The target is molybdenum cofactor guanylyltransferase from Piscirickettsiaceae: MIGVLILAGGEGRRMGGQDKGWCVRNNKAFIEVVLQQIQRQAERVTQTVTIVISANRNLSDYSNLGPPVVSDIRPGYCGPLAGIEAVMNEPSLSHINRWITWPVDSLNIPDHYLLHMLALESEVSFISQHRRAHYAHLSISKELKNSLSSYLDSKRNSIKGWLQSISHSGGEVHEVDISSYMSITNYNHFDTVNEHREMENNLMLR

The starting binder is a nanobody, numbered sequentially along its chain: QVQLVESGGGLVQAEGSLRLSCLVSGDGFNALFLGWYRQAPGKQREFVARISLFGKTDYADSVRGRFTISKDNSKKTLYLQMGSLQPEDTAVYYCRLSGATDYWGQGTQVTVSS

Folding the sequences together gives this model.
Amino acid sequence: MIGVLILAGGEGRRMGGQDKGWCVRNNKAFIEVVLQQIQRQAERVTQTVTIVISANRNLSDYSNLGPPVVSDIRPGYCGPLAGIEAVMNEPSLSHINRWITWPVDSLNIPDHYLLHMLALESEVSFISQHRRAHYAHLSISKELKNSLSSYLDSKRNSIKGWLQSISHSGGEVHEVDISSYMSITNYNHFDTVNEHREMENNLMLR
Amino acid sequence: QVQLVESGGGLVQAEGSLRLSCLVSGDGFNALFLGWYRQAPGKQREFVARISLFGKTDYADSVRGRFTISKDNSKKTLYLQMGSLQPEDTAVYYCRLSGATDYWGQGTQVTVSS
């Protein structure tokens, strides 16, 4: 069983505190673009894919979209690893053996991304492109649940630091080079997006 | 350019059934929500039903259990199956796409006679 986790739980500090999932570019919300890409790619794979949204605010708006919504279980903002911890500890999702993460602001993901990530068997994998690591794009075995919780308990929260800790302990960390694909772009500044305006009644009106 | 074309309206006797269709052109069929609204003479437009991109449905209380919303991705068509129709269901029915941009169809008349 495979899970795809959309990372929408950030504070949006570079976006004026706005919920990035509901920011708009080219007349589409970020969550809209990401969900449409995942659905399109999931139709190309033979595995059953469960989509889950990691979010800490606007929970009813996210839940109205259909996929389950999971919030961080530890207090405070502890980065995207806290969202990953939450889904690994969610009892209704305990059958998921591998999590593939997808930042909500990653709007230009290559068409075969999901297929490549599903073929990975290492304990954890991350992607790189043109010698730049994209640490928020992970494939994670459920067996790393306790490693992740221990890392976060030690007051650390960086994905790179967690991957280094796994490697130093003799664990398998795999880098997946996608340099033959279009560049991944994160939309995390006002200069690159329209202002967040999509808590308007017409977007979420029942 | 997104266009919505409703069809399937008409005159029907009370307790009868109709199926409304909404053909969506362009990229609009992948909107976050596809839905039906209605407007009776002299009343405000009201929500009837919607379906999310992932198939989650929501209904107004007045139609729950009588109406069924569905979609066919290959035909880019939204449907409203209306059963147990009553005169109070008489209205112009509108198809709507909801996302960052909001699109409405022209409407189709449904008339339920007693």

All structures and outcomes here are computed predictions about the interface, not measurements.

What happens when the binder's CDR3 changes from S to R at position 98 and G to S at position 99? The pair is predicted to improve binding. S98 has no stable partner, whereas R98 lies against target N202 and L203 and hydrogen-bonds to the backbone of N202 and L205. G99 only grazes target E32, while S99 hydrogen-bonds to it and to the backbone of target N27. Both arginine's reach and serine's hydroxyl may contribute. This design becomes the incumbent, the best so far, on which the next round builds.

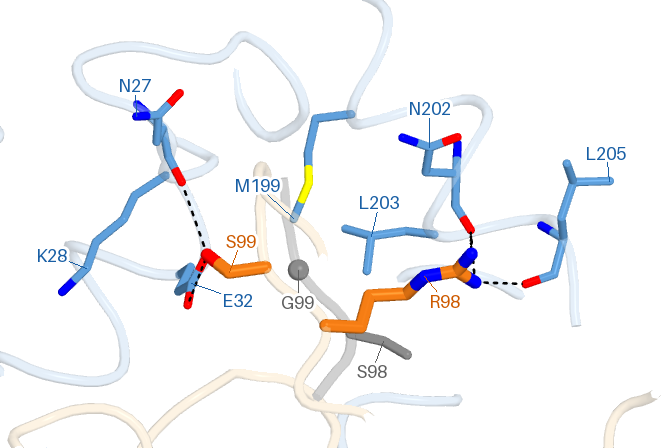
S to R at position 98 and G to S at position 99 near target N27, E32, N202 and L203, with old side chains gray, new ones orange and target residues blue. These views use one predicted model apiece and draw its polar contacts as dashes; the description keeps to bonds found in a majority of the models.

How does the same loop respond to S to T at position 99 and A to V at position 100? The variant ranks lower, so the incumbent stays. T99 loses serine's hydrogen bonds and merely brushes target N27, E32 and L203. V100 keeps alanine's contacts with target V24, N27 and K28 but loses M199. Both new side chains branch close to the backbone, which may hinder a snug fit.

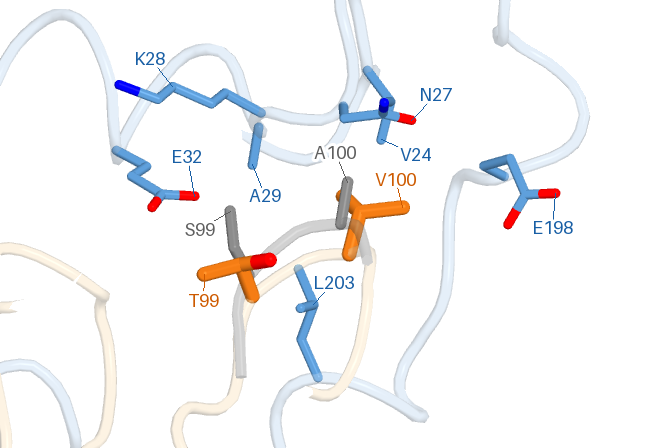
S to T at position 99 and A to V at position 100, with target V24, N27, K28 and E32.

What does L to F at position 32, in CDR1, do? The modelled interaction gets far weaker, and the change is dropped. Binder L32 rests against target E32, L65 and L203, and its backbone hydrogen-bonds to E32. With phenylalanine, the binder cannot be placed reliably. A rigid aromatic ring probably fits poorly in the space that leucine fills.

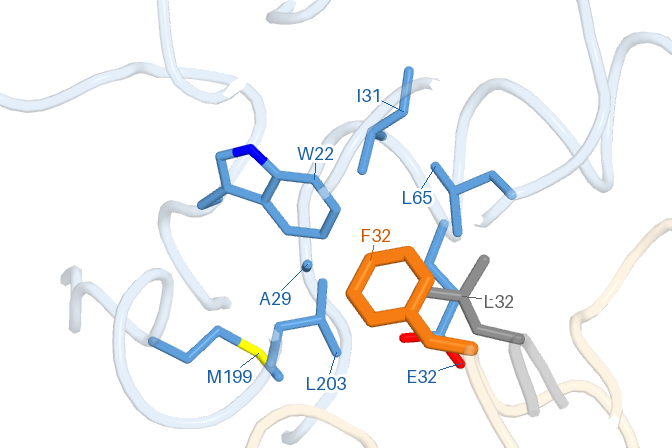
L to F at position 32, with target E32, L65 and L203.

What if L to F at position 32 comes with A to S at position 100 in CDR3? This ranks far lower than the incumbent. No dependable binding arrangement emerges to replace the contacts of L32, or those of A100 with target V24, N27, K28 and M199. Phenylalanine alone already causes a large drop, so serine's own effect is unclear.

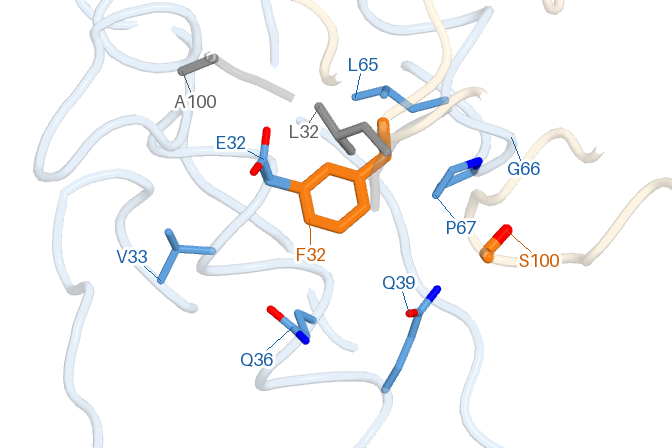
L to F at position 32 and A to S at position 100, with target E32, Q36 and L65.

How does CDR1 fare with N to G at position 30 plus L to F at position 32? The pair is predicted to diminish binding sharply and is set aside. In the incumbent, N30 hydrogen-bonds through its backbone to target Q36, but the variant's placement is too uncertain to trace contacts. Any flexibility that glycine adds apparently fails to accommodate the ring.

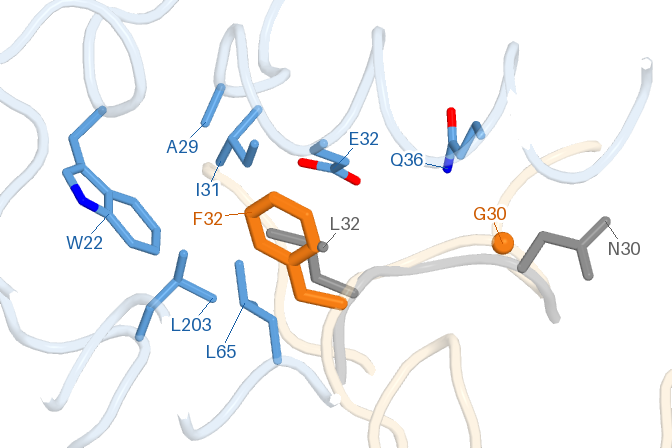
N to G at position 30 and L to F at position 32, with target E32, Q36 and L65.

What follows from F to L at position 54 in CDR2 and T to H at position 101 in CDR3? The modelled interaction gets stronger, and both changes enter the incumbent. F54 touches target L35, I51 and P67, of which the smaller leucine keeps only P67 in this model. T101 scarcely reaches target N27, whereas H101 lies against it and hydrogen-bonds to it. Elsewhere, binder R98 loses its hydrogen bonds to the target backbone, and A100 loses contact with target M199. Histidine's polar ring may outweigh these losses, but neither change is tested alone.

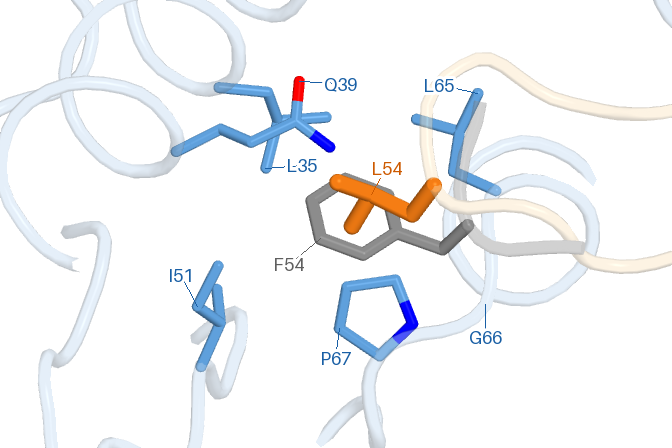
F to L at position 54, with target L35, Q39, I51 and P67.

Where do L to I at position 32 in CDR1 and K to D at position 56 in CDR2 leave the design? It ranks far lower, and the incumbent stands. Binder L32 contacts target E32 and L65, while K56 lies along target N64 and G66 and hydrogen-bonds to the backbone of S63. The variant finds no convincing position on the target. Isoleucine branches differently, and aspartate lacks lysine's reach and hydrogen-bond donor, so either could be responsible.

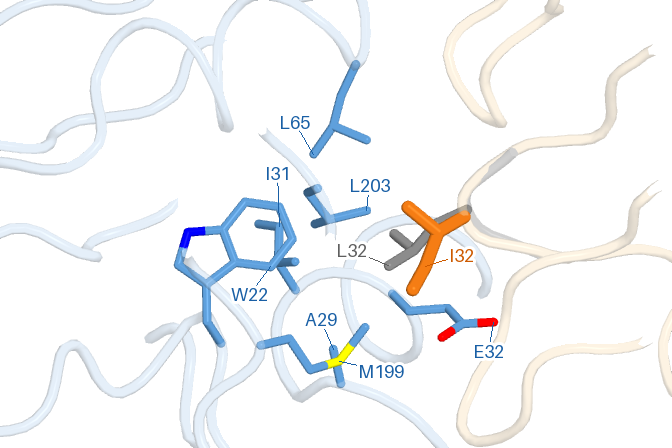
L to I at position 32, overlaid on the earlier design's pose, with target E32, L65 and M199.

What is the effect of L to K at position 34 in CDR1? It is predicted to impair binding and is not kept. Neither residue makes lasting contact with the target, so the contacts do not explain the result. This position usually faces a nanobody's core, where a charge could unsettle the loop.

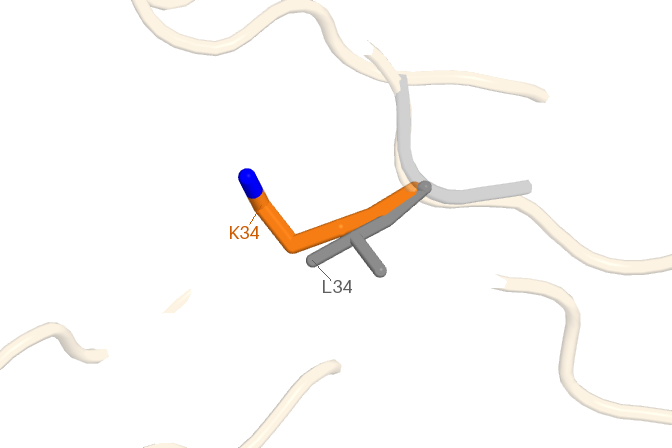
L to K at position 34, with no target residue near enough to draw.

How does D to G at position 58, in CDR2, turn out? Predicted binding diminishes greatly, leaving the incumbent in place. D58 forms a salt bridge with target R206. Glycine removes the carboxylate, and the model no longer positions the binder with confidence. The charge pair likely anchors this edge of the interface, though a looser backbone could also matter.

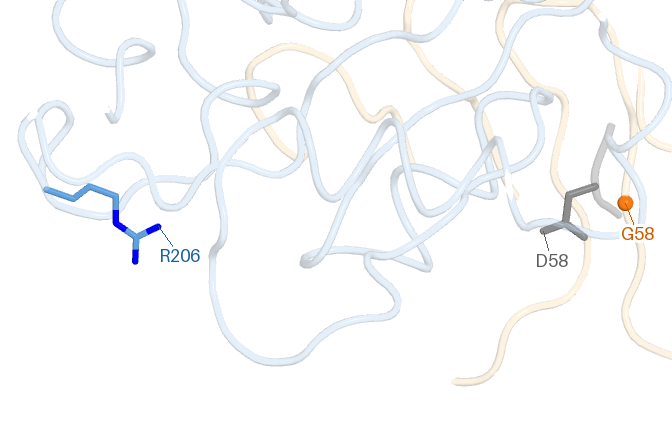
D to G at position 58, with target R206.

What comes of R to S at position 50 in CDR2 with S to H at position 99 in CDR3? The modelled interaction gets much weaker, and both are discarded. R50 only skims target N64 here, while S99 hydrogen-bonds to target E32 and the backbone of N27. The variant's contacts cannot be read reliably. Histidine may be too bulky for serine's place, but the loss of arginine could matter as much.

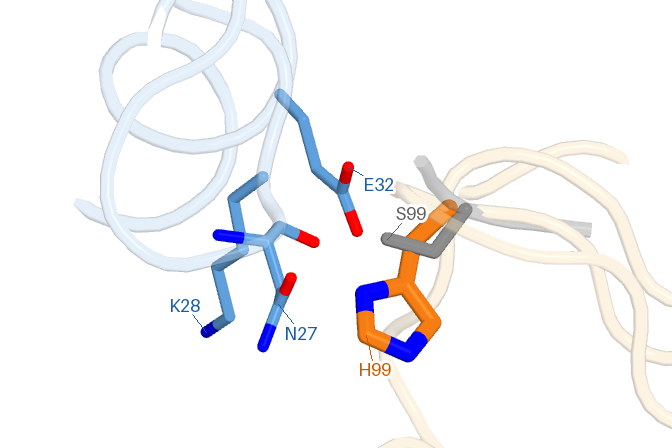
S to H at position 99, overlaid on the earlier design's pose, with target N27, K28 and E32.

What about D to A at position 102, in CDR3? The design ranks higher and becomes the incumbent. Neither residue steadily touches the target, but binder A100 gains a backbone-to-backbone hydrogen bond with target N27. The benefit therefore seems indirect: removing the charged side chain may let the loop settle better against the target.

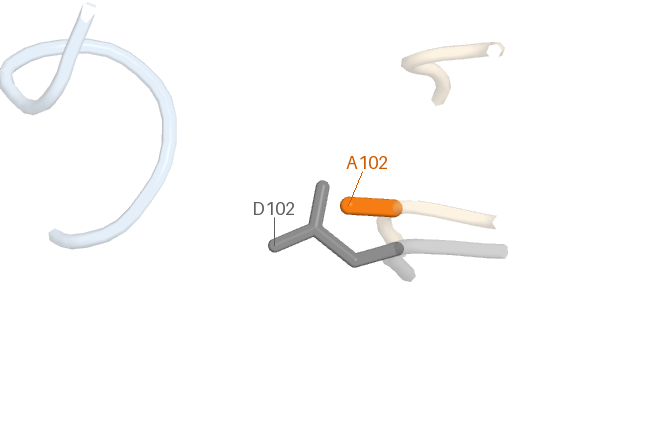
D to A at position 102, with no target residue near enough to draw.

How does CDR3 respond to R to S at position 98 and A to S at position 100? Together they are predicted to impair binding severely, so neither is kept. R98 lies against target M199, N202 and L203, whereas the short S98 hardly reaches N202 and L203. S100 retains alanine's contacts with target V24 and N27, still hydrogen-bonds to the N27 backbone, and adds contact with target M199 and a hydrogen bond to N202. Given those gains, losing arginine's long side chain is the likelier cause, though the round does not isolate it.

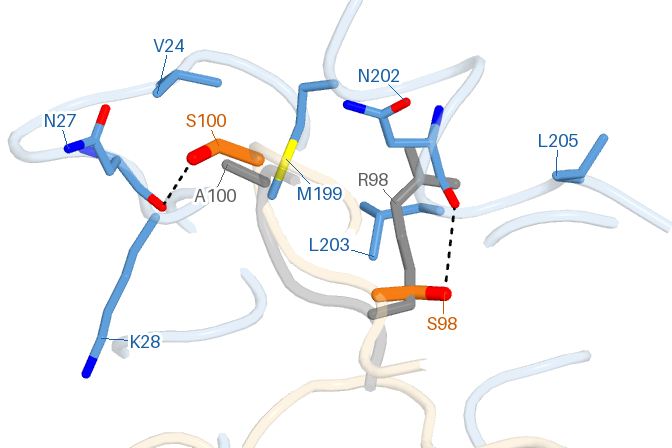
R to S at position 98 and A to S at position 100, with target V24, N27, M199, N202 and L203.

What happens in that loop with R to D at position 98 and S to D at position 99? The variant ranks far lower than the incumbent. R98's contacts with target M199, N202 and L203 and S99's hydrogen bonds give way to an uncertain placement. Aspartate cannot match arginine's length, and at position 99 it would plausibly repel target E32.

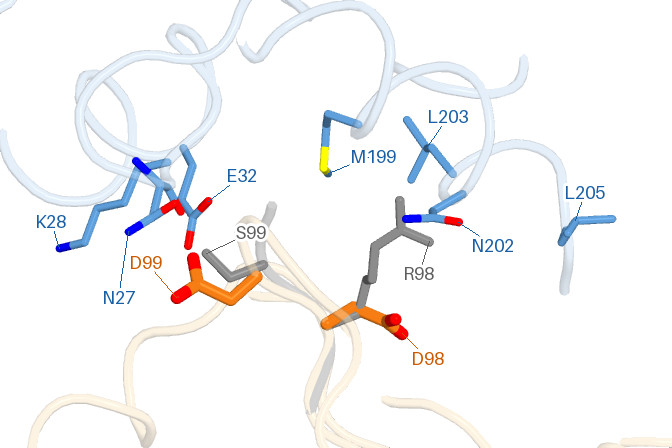
R to D at position 98 and S to D at position 99, overlaid on the earlier design's pose, with target N27, E32 and N202.

What do L to I at position 32 in CDR1 and A to V at position 100 in CDR3 do together? The modelled interaction becomes far weaker, and the incumbent holds. L32 nestles against target E32, L65 and M199, while A100 touches target V24 and pairs its backbone with that of N27. The variant yields no trustworthy arrangement. Branching near the backbone may crowd either site, but neither change is ever tried alone.

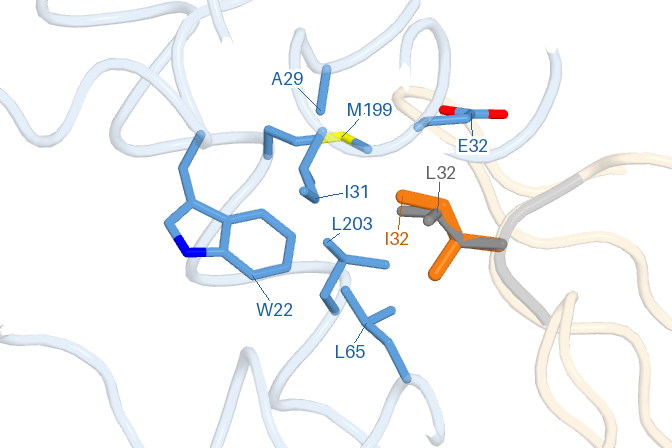
L to I at position 32, with target E32, L65 and M199.

How does R to M at position 50, in CDR2, fare? It ranks far lower and is not adopted. R50 sits near the like-charged target R206, so a neutral replacement might seem helpful. Yet M50 makes only glancing contact with target L205, and although binder F33 gains contact with L205, A100 loses its backbone hydrogen bond to target N27. The local contacts do not explain so large a drop; arginine may help set the binder's overall orientation.

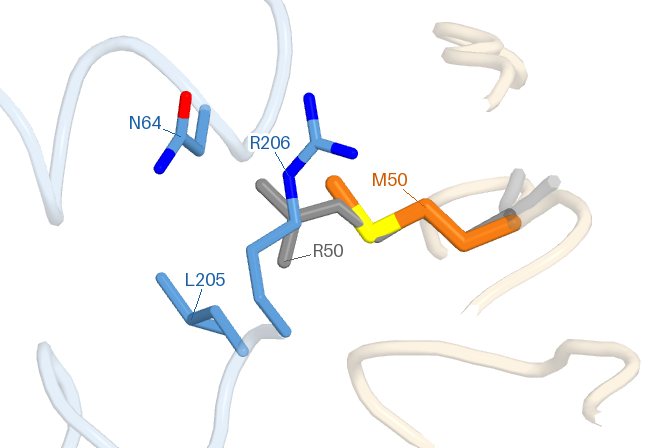
R to M at position 50, with target N64, L205 and R206.

The best design overall is the last incumbent: QVQLVESGGGLVQAEGSLRLSCLVSGDGFNALFLGWYRQAPGKQREFVARISLLGKTDYADSVRGRFTISKDNSKKTLYLQMGSLQPEDTAVYYCRLRSAHAYWGQGTQVTVSS

It carries S to R at position 98, G to S at position 99, F to L at position 54, T to H at position 101 and D to A at position 102. It ranks far higher than the start, and its interface is predicted with moderate confidence.

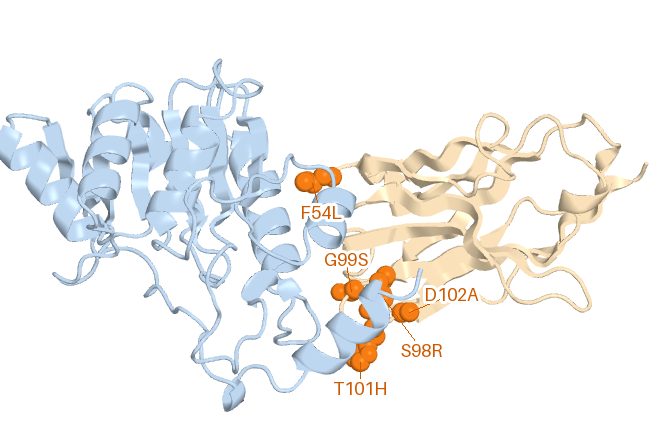
The whole final complex, with the target pale blue, the binder pale orange and side chains that differ from the start as orange spheres.

Against this target, the predictions favor a CDR3 with a long arginine at 98 along target M199, N202 and L203, and a small serine at 99 hydrogen-bonding to target N27 and E32. Alanine at 100 and histidine at 101 also engage target N27, and alanine is preferred to aspartate at 102. In CDR1, binder L32 and F33 provide hydrophobic cover for target L65. In CDR2, leucines at 53 and 54 meet the patch around target L35, S52 and K56 hydrogen-bond to the target backbone, and an acidic D58 pairs with target R206.

The predictions disfavor phenylalanine at binder position 32, lysine at 34, methionine at 50 and glycine at 58. On the less certain evidence of paired changes, they also discourage isoleucine at 32, aspartate at 56, short side chains at 98, larger or acidic ones at 99, and valine at 100.